# Shaping a minibinder against an MmcQ/YjbR family protein

The target is a DNA-binding protein of the MmcQ/YjbR family from Hyphomicrobiales bacteria. The sequence used here may represent just one domain of it.

Target sequence: MTPEDVRRIALELPAATEKSHFGKPDFRVRDRVFATLPEDGNAVVKLTRDQQEMMCAAEPAVFRPVDGGWGKQGWTLVMLAVADEKTLRSVLVTVWRNTAPATLRKAFDLAGGGNRIDVGQRN

The starting design, an 88-residue helical minibinder: MSEEERLIEQARRIYEALGANDWDRLARLIRRKLRENPGRRYTPEQVLGAAYYAYAKRFGGGPVAERRAERFWRRVRRVSRRLRRARR

Computed backbone of the complex, before any changes:
């Protein structure tokens, strides 16, 4: 994957916007950052500590904590050269969900969250 | 017993303490994860979480499957912490 793939996928998410600050793109929902594009051709995403530990253990070639205090807050490097599209879409939805207001998150989930599966509801 | 077999047995003990009953499937996924990441060291908790996460992505995918994997991960950590405390 590439930084352009990150931009494409992130901006498909409800109310997602891009800002550029000193030449570094970031992606926000309601003005809160959930992902950034550093100059190294990778992405950085804001995971919870539990998500970070789980995903870094599961896919260590793809996910690594950012060095220092930011990494301890859940900021996680995504190695785009080895990440596939399913993985990138999934992590971007995850960090968007961590950051989005509950009303947007609930609406996204009701629309299938990118998976338009009708779960049979019975009265 | 090899280090791999000890790791898998420790992971089994945690998984059984969760009240789960489908160990054979999870054991196969754990062995696959270890083959895919030679030389990487895992704790029993990490290898359980990694295997379950890989399963959730392969057969469900998407945000719902990841939330199930995250809930599983939290249960594993809680149970493992309790098991370590009980041994003191």
């Amino acid at each position: 994957m590439t930084p352009e793939d990150v931009r494409r996928i992130a901006l498909e998410l409800p109310a997602a916007t891009e800002k550029s600050h000193f030449g570094k793109p970031d992606f926000r929902v309601r003005d809160r950052v959930f992902a950034t594009l550093p100059e190294d051709g990778n992405a950085v995403v804001k995971l919870t500590r539990d998500q970070q530990e789980m995903m870094c253990a599961a896919e260590p070639a793809v996910f690594r904590p950012v060095d220092g205090g930011w990494g301890k807050q859940g900021w996680t490097l995504v190695m785009l050269a080895v990440a596939d599209e399913k993985t990138l879409r999934s992590v971007l939805v995850t960090v968007w969900r961590n950051t989005a207001p509950a009303t947007l998150r609930k609406a996204f989930d009701l629309a299938g969250g990118g998976n338009r599966i009708d779960v049979g509801q019975r009265n | 017993m090899s280090e791999e077999e000890r790791l898998i047995e420790q992971a089994r003990r945690i998984y059984e303490a969760l009240g789960a009953n489908d160990w054979d499937r999870l054991a196969r996924l754990i062995r696959r994860k270890l083959r895919e990441n030679p030389g990487r060291r895992y704790t029993p908790e990490q290898v359980l979480g990694a295997a379950y996460y890989a399963y959730a992505k392969r057969f469900g995918g998407g945000p719902v499957a990841e939330r199930r994997a995250e809930r599983f991960w939290r249960r594993v950590r809680r149970v493992s912490r309790r098991l370590r405390r009980a041994r003191r």

The binding site is mostly helical. One stretch of the target runs from Asp50 to Ala58 and continues into a loop at Glu59 and Pro60, and another runs from Lys86 to Arg97. The binder faces this surface with helices 3 and 4, part of helix 2 and the connecting loops.

All structures and outcomes here are computed, by comparing predicted interfaces, and none is measured. Each step edits the best design so far, called the reference, and is judged against it.

## Along the target's Asp50 to Pro60 stretch

The first step is Y42Q. The binder's Tyr42, in the loop before helix 3, rests against the target's Ala57 and hydrogen bonds to its backbone. Y42Q makes predicted binding much weaker, and the edit is dropped. The variant has no reliable docked position, so its contacts cannot be read. Glutamine can also form hydrogen bonds, but it probably cannot match a rigid ring that covers the alanine while holding a hydroxyl in place.

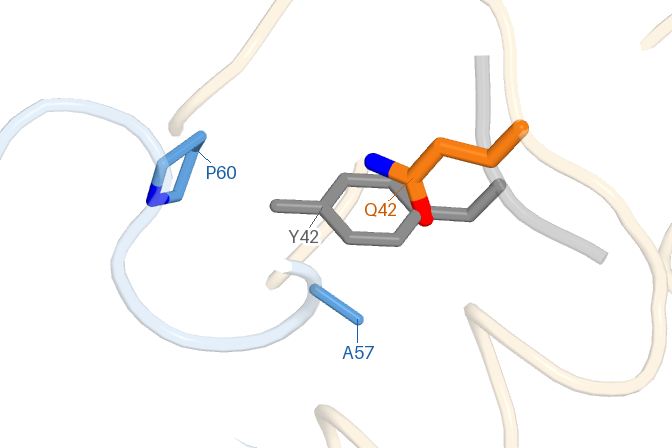
Y42Q beside the target's Ala57 and Pro60, with the old side chain in gray, the new one in orange and target residues in blue. Here and below, any dashes link polar atoms that lie close in one sampled model; only those that persist from model to model count as bonds in the text.

Next comes E70D, in helix 4. The binder's Glu70 hydrogen bonds to the target's Gln51 and lies against both Gln51 and Met54. If the binder takes on E70D, its engagement with the target will likely be severely impaired, so Glu70 stays. Again the complex cannot be modelled with confidence. Aspartate keeps the charge but is one methylene shorter, which suggests that reach matters here.

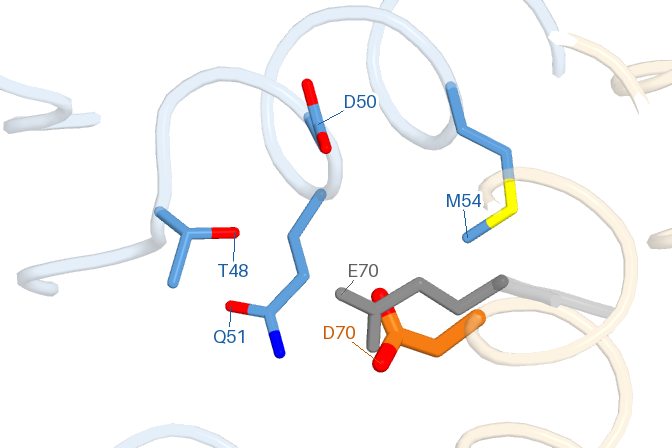
E70D with the target's Thr48, Asp50, Gln51 and Met54.

The following step pairs G62S with R74K, both in helix 4. The binder's Gly62 only grazes the target's Ser90, while Arg74 forms a salt bridge with the target's Asp50. With these edits, the predicted affinity of the binder for the target falls, and neither is kept. No dependable arrangement of the two proteins emerges. Serine may crowd a close approach, or lysine may be a poorer partner for Asp50, but the effects cannot be separated.

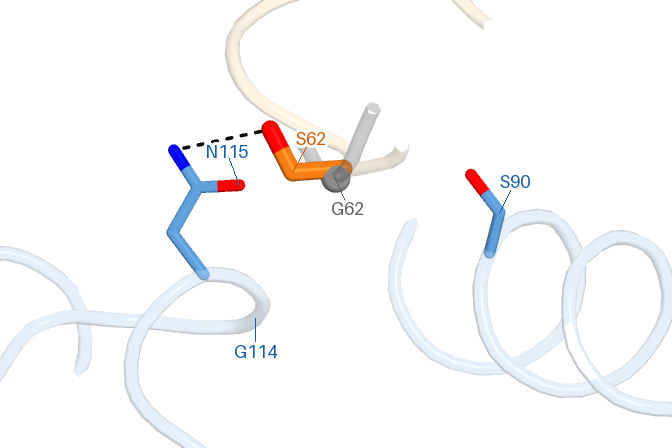
G62S near the target's Ser90, Gly114 and Asn115.

N37V alters the loop after helix 2, where the binder's Asn37 has only a glancing contact with the target's Pro60. Modelled engagement of the target by the N37V variant persists essentially unchanged, and the reference stands. Valine does settle against the proline ring, but this small nonpolar contact at the rim apparently adds little.

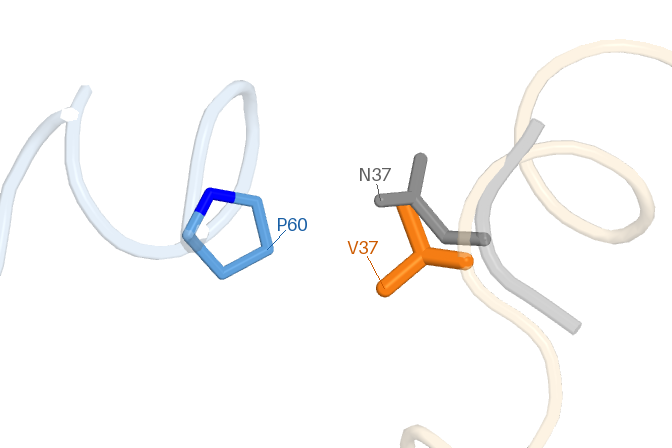
N37V next to the target's Pro60.

W73F returns to helix 4, where the binder's Trp73 lies across the target's Asp50, Glu53 and Met54. Predicted affinity for the target increases following W73F, and the variant becomes the reference. Phe73 keeps contact with Glu53 and Met54, and the binder's Gln46 now leans on Glu53 too. The smaller ring probably still covers the methionine while letting the neighbouring helices seat more comfortably.

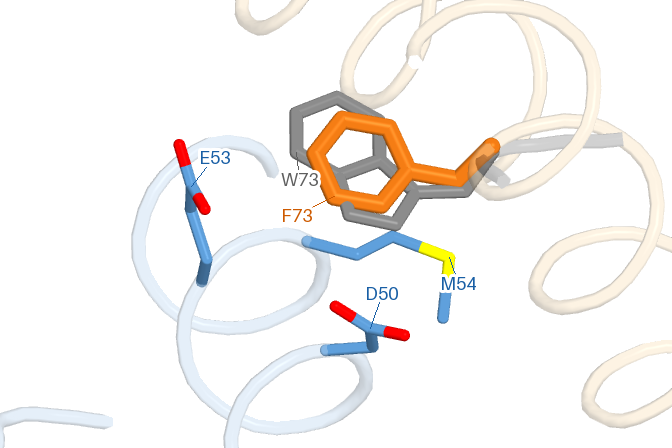
W73F against the target's Asp50, Glu53 and Met54.

## Helices 3 and 4 and the turn between them

G60Q and R77G are made together. The binder's Gly60, in the turn, brushes the target's Lys86 and Asp118, and Arg77 in helix 4 forms salt bridges with the target's Asp50 and Glu53. The pair is predicted to render the binder less potent at binding the target, and is set aside. Neither new residue holds a lasting contact, although the binder's Glu70 gains a hydrogen bond to the target's Thr48. Losing the positive charge beside an acidic patch is a plausible cause, but so is removing a flexible glycine from the turn.

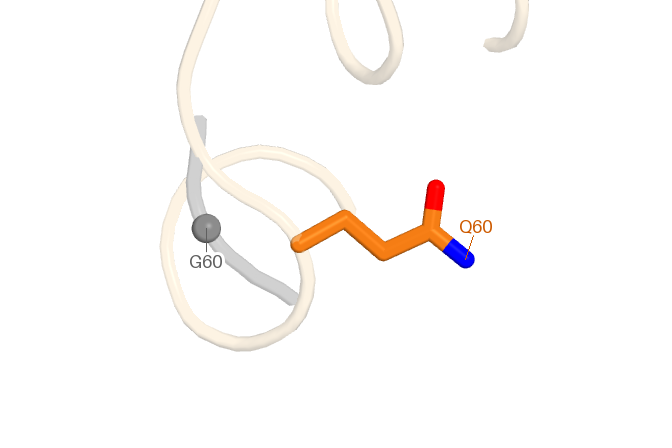
G60Q, with the old binder laid onto the new pose and no target residue close enough to be drawn.

K57M lies in helix 3. The binder's Lys57 makes a salt bridge with the target's Glu59 and a hydrogen bond to Thr87. K57M makes predicted binding stronger and is carried forward. Met57 gives up those interactions and forms a backbone hydrogen bond with the target's Lys86, while the binder's Lys33 takes over the pairing with Glu59. An uncharged side chain may sit more easily beside the positive Lys86, particularly when another lysine can serve the glutamate.

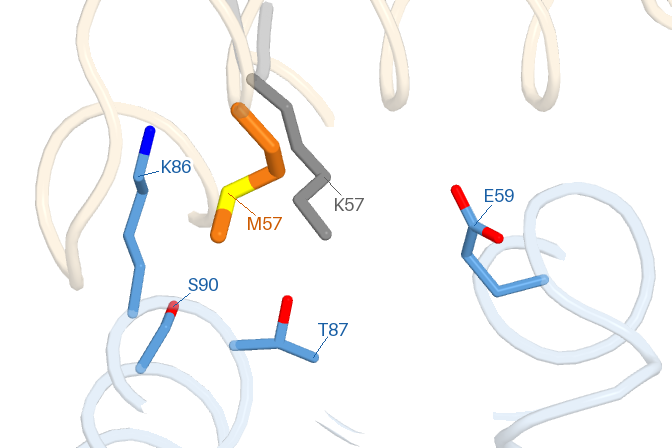
K57M among the target's Glu59, Lys86, Thr87 and Ser90.

The next edit is E66Y, in helix 4. In the reference, the binder's Glu66 lies against the target's Met55 and Thr94 and hydrogen bonds to the threonine. If the binder takes on E66Y, its engagement with the target will likely be impaired, so the edit is discarded.

Tyr66 touches the target's Met55, Ser90, Val91 and Thr94, and the binder's Tyr53 gains a hydrogen bond to Glu59. However, the binder's Lys33, Asn37 and Glu70 lose their contacts with the target's Glu59, Pro60 and Met54, respectively. Tyrosine may be too long, or too polar at its tip, to fit here without shifting the binder.

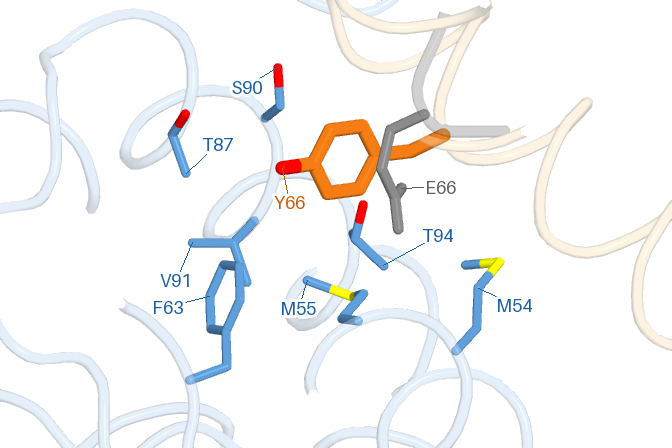
E66Y with the target's Met54, Met55, Phe63, Thr87, Ser90, Val91 and Thr94.

G49A adds a methyl group to helix 3, where the binder's Gly49 is only just in contact with the target's Met54. With G49A, the predicted affinity stays about where it was, and Gly49 is retained. Alanine is equally marginal against Met54. The salt bridges from the binder's Lys33 to Glu59 and from Arg77 to Glu53 disappear without evident cost, hinting that neither is decisive.

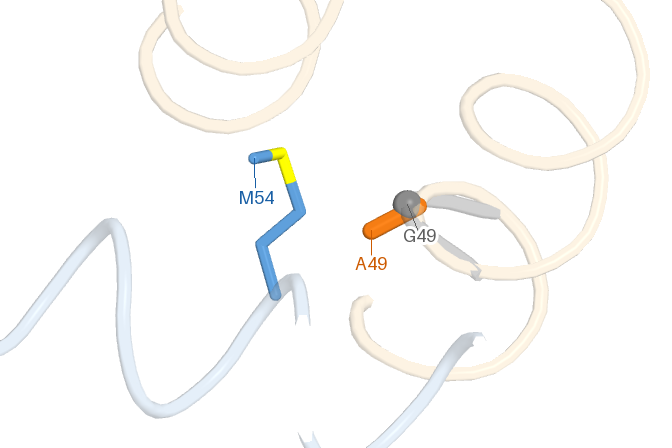
G49A near the target's Met54.

## The Pro60 rim and the face of helix 4

R40P changes the loop before helix 3, where the binder's Arg40 rests on the target's Pro60. Modelled engagement of the target by the R40P variant wanes sharply, and the reference is unchanged. The variant cannot be placed on the target with any certainty. Proline restricts the backbone and lacks an amide hydrogen, so it may distort the loop that also carries Tyr42.

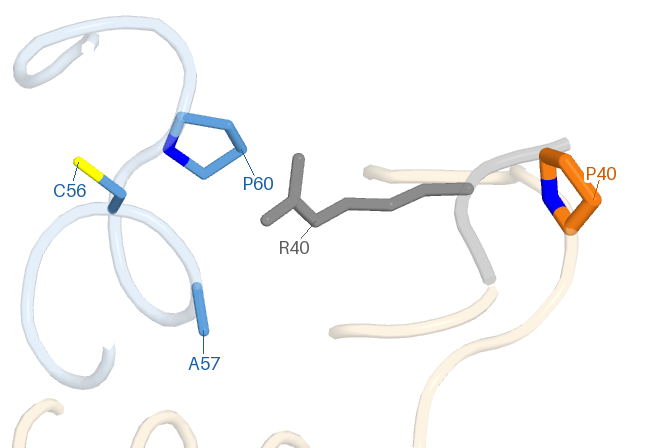
R40P, with the variant laid onto the earlier design's pose beside the target's Cys56, Ala57 and Pro60.

E66F revisits the binder's Glu66, with its contacts to the target's Met55 and Thr94 and its hydrogen bond to the latter. Relative to the reference, predicted affinity increases following E66F, and the edit is adopted. Phe66 nestles among the target's Gln51, Met54, Met55, Ser90 and Thr94. The binder's Gln46 gains contact with Ala57, while its Tyr53 leaves Met54 and its Lys33 leaves Glu59.

Phenylalanine differs from tyrosine only in lacking the hydroxyl. The likely lesson is that this methionine-lined hollow welcomes a ring but accommodates a polar tip poorly. The Lys33 salt bridge is lost with either ring, so it cannot explain the difference.

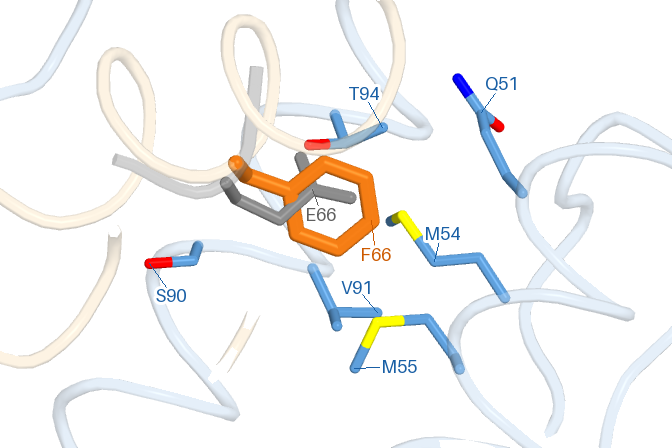
E66F among the target's Gln51, Met54, Met55, Ser90, Val91 and Thr94.

F73S acts on the binder's Phe73, which in the current reference covers the target's Asp50, Glu53 and Met54. F73S is predicted to render the binder less potent at binding the target, so phenylalanine remains. Ser73 scarcely reaches Met54. Together with W73F, this suggests a preferred size: enough nonpolar surface to cover the methionine, but less bulk than tryptophan.

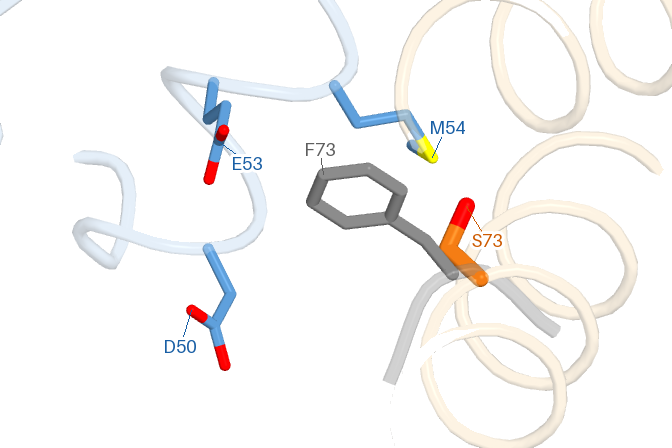
F73S with the target's Asp50, Glu53 and Met54.

R67S is also in helix 4. The binder's Arg67 lies against the target's Arg97, bringing like charges close together. R67S makes predicted binding weaker and is not kept. Ser67 finds no consistent partner on the target. Arginines can stack their flat guanidinium groups and touch along their stems, and that contact may outweigh the repulsion. Serine is also less favorable in a helix.

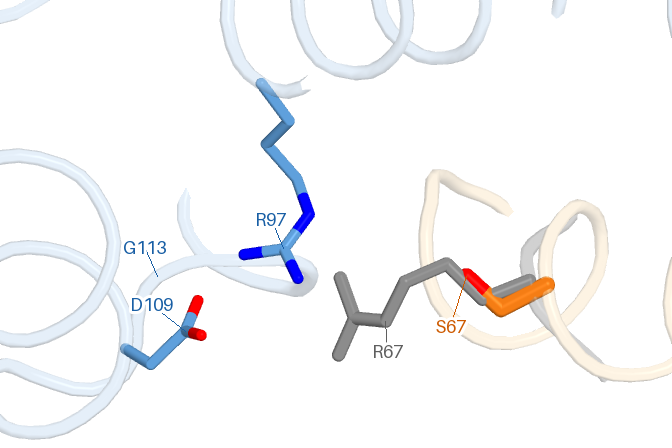
R67S near the target's Arg97, Asp109 and Gly113.

## Around the target's Ala57

This step combines R40Y with R77K. The binder's Arg40 rests on the target's Pro60 and hydrogen bonds to the backbone of Cys56, while Arg77 pairs with the target's Asp50 and Glu53. If the binder takes on both edits, its engagement with the target will likely be enhanced, and the variant becomes the reference. Tyr40 spreads over Cys56, Ala57 and Pro60, and Lys77 preserves the salt bridges. The wider nonpolar contact of the ring is an appealing explanation, but neither edit is tested alone, so the credit belongs to the pair.

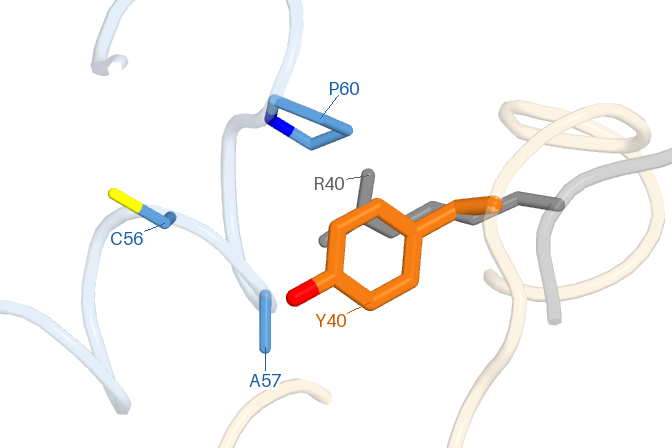
R40Y against the target's Cys56, Ala57 and Pro60.

Y42W and M57Q follow together. The binder's Tyr42 covers the target's Ala57 and hydrogen bonds to its backbone, and Met57 lies against the target's Lys86 with a backbone hydrogen bond. With these edits, predicted affinity falls, and both are dropped.

Trp42 still touches Ala57 but loses the hydrogen bond, and Gln57 hardly meets Lys86. The binder's Asn37 and Tyr40 lose contact with Pro60 and Cys56, respectively, and its Gly60 loses a backbone hydrogen bond to Lys86. Both regions appear to loosen, so either edit could be responsible.

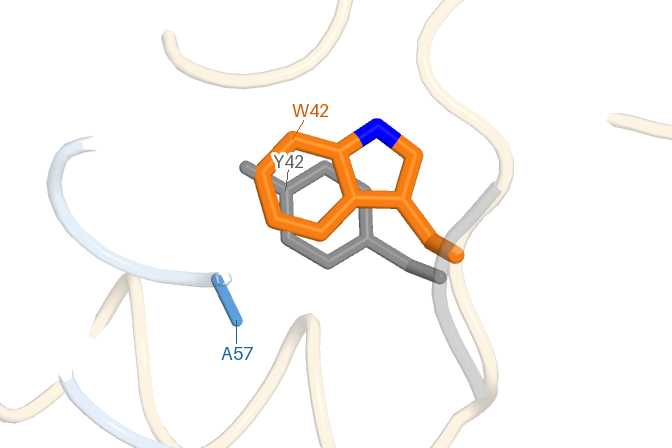
Y42W beside the target's Ala57.

A50I enlarges a residue in helix 3, where the binder's Ala50 sits against the target's Ala57 and Ala58. Modelled engagement of the target by the A50I variant wanes steeply, and Ala50 stays. Ile50 touches the same alanines, but the surroundings rearrange. The binder's Tyr53 moves from Met55 to Met54 and Glu59, its Phe66 loses Gln51, and its Gly60 loses the hydrogen bond to Lys86. The branched side chain probably acts as a wedge between closely fitted helices.

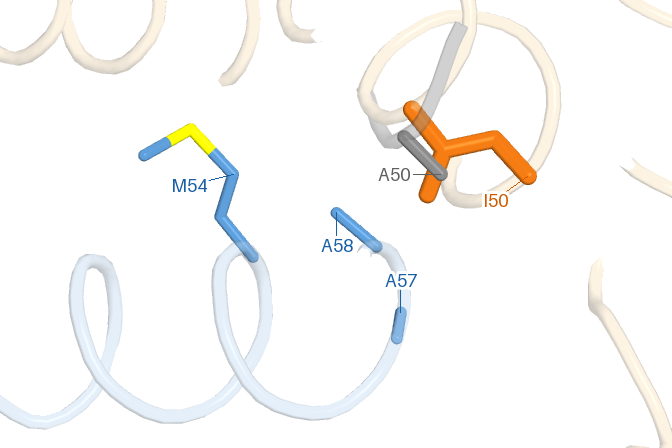
A50I facing the target's Met54, Ala57 and Ala58.

## The interface as a whole

The best design overall carries W73F, K57M, E66F, R40Y and R77K. Its interface is modelled with confidence, and it is predicted to bind far better than the starting design.

Final sequence: MSEEERLIEQARRIYEALGANDWDRLARLIRRKLRENPGYRYTPEQVLGAAYYAYAMRFGGGPVAFRRAERFFRRVKRVSRRLRRARR

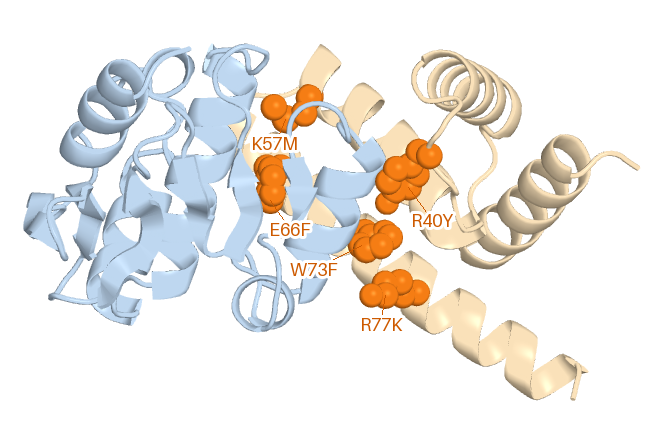
The whole final complex, with the target in pale blue, the binder in pale orange and side chains that differ from the start as orange spheres.

The predictions favor a binder that covers the target's Met54 and Met55 with well-fitted nonpolar rings. Phenylalanine is preferred to glutamate or tyrosine at binder position 66, and to tryptophan or serine at 73. Over the target's Ala57 and Ala58, they favor a small residue at 50 and Tyr42 with its hydrogen bond to the backbone. Methionine at 57 suits the neighbourhood of the target's Lys86, and Tyr40 over Pro60 is favored at least in combination with Lys77.

Around this core, the predictions favor keeping full-length Glu70 against the target's Gln51 and Arg67 against its Arg97. Positive residues at 74 and 77, facing the acidic Asp50 and Glu53, also appear suitable, although they are changed only in paired edits. The modest changes tried at 37 and 49 make little difference. The changes most worth avoiding are bulk at 50, proline at 40, a shorter acid at 70 and loss of the ring at 42.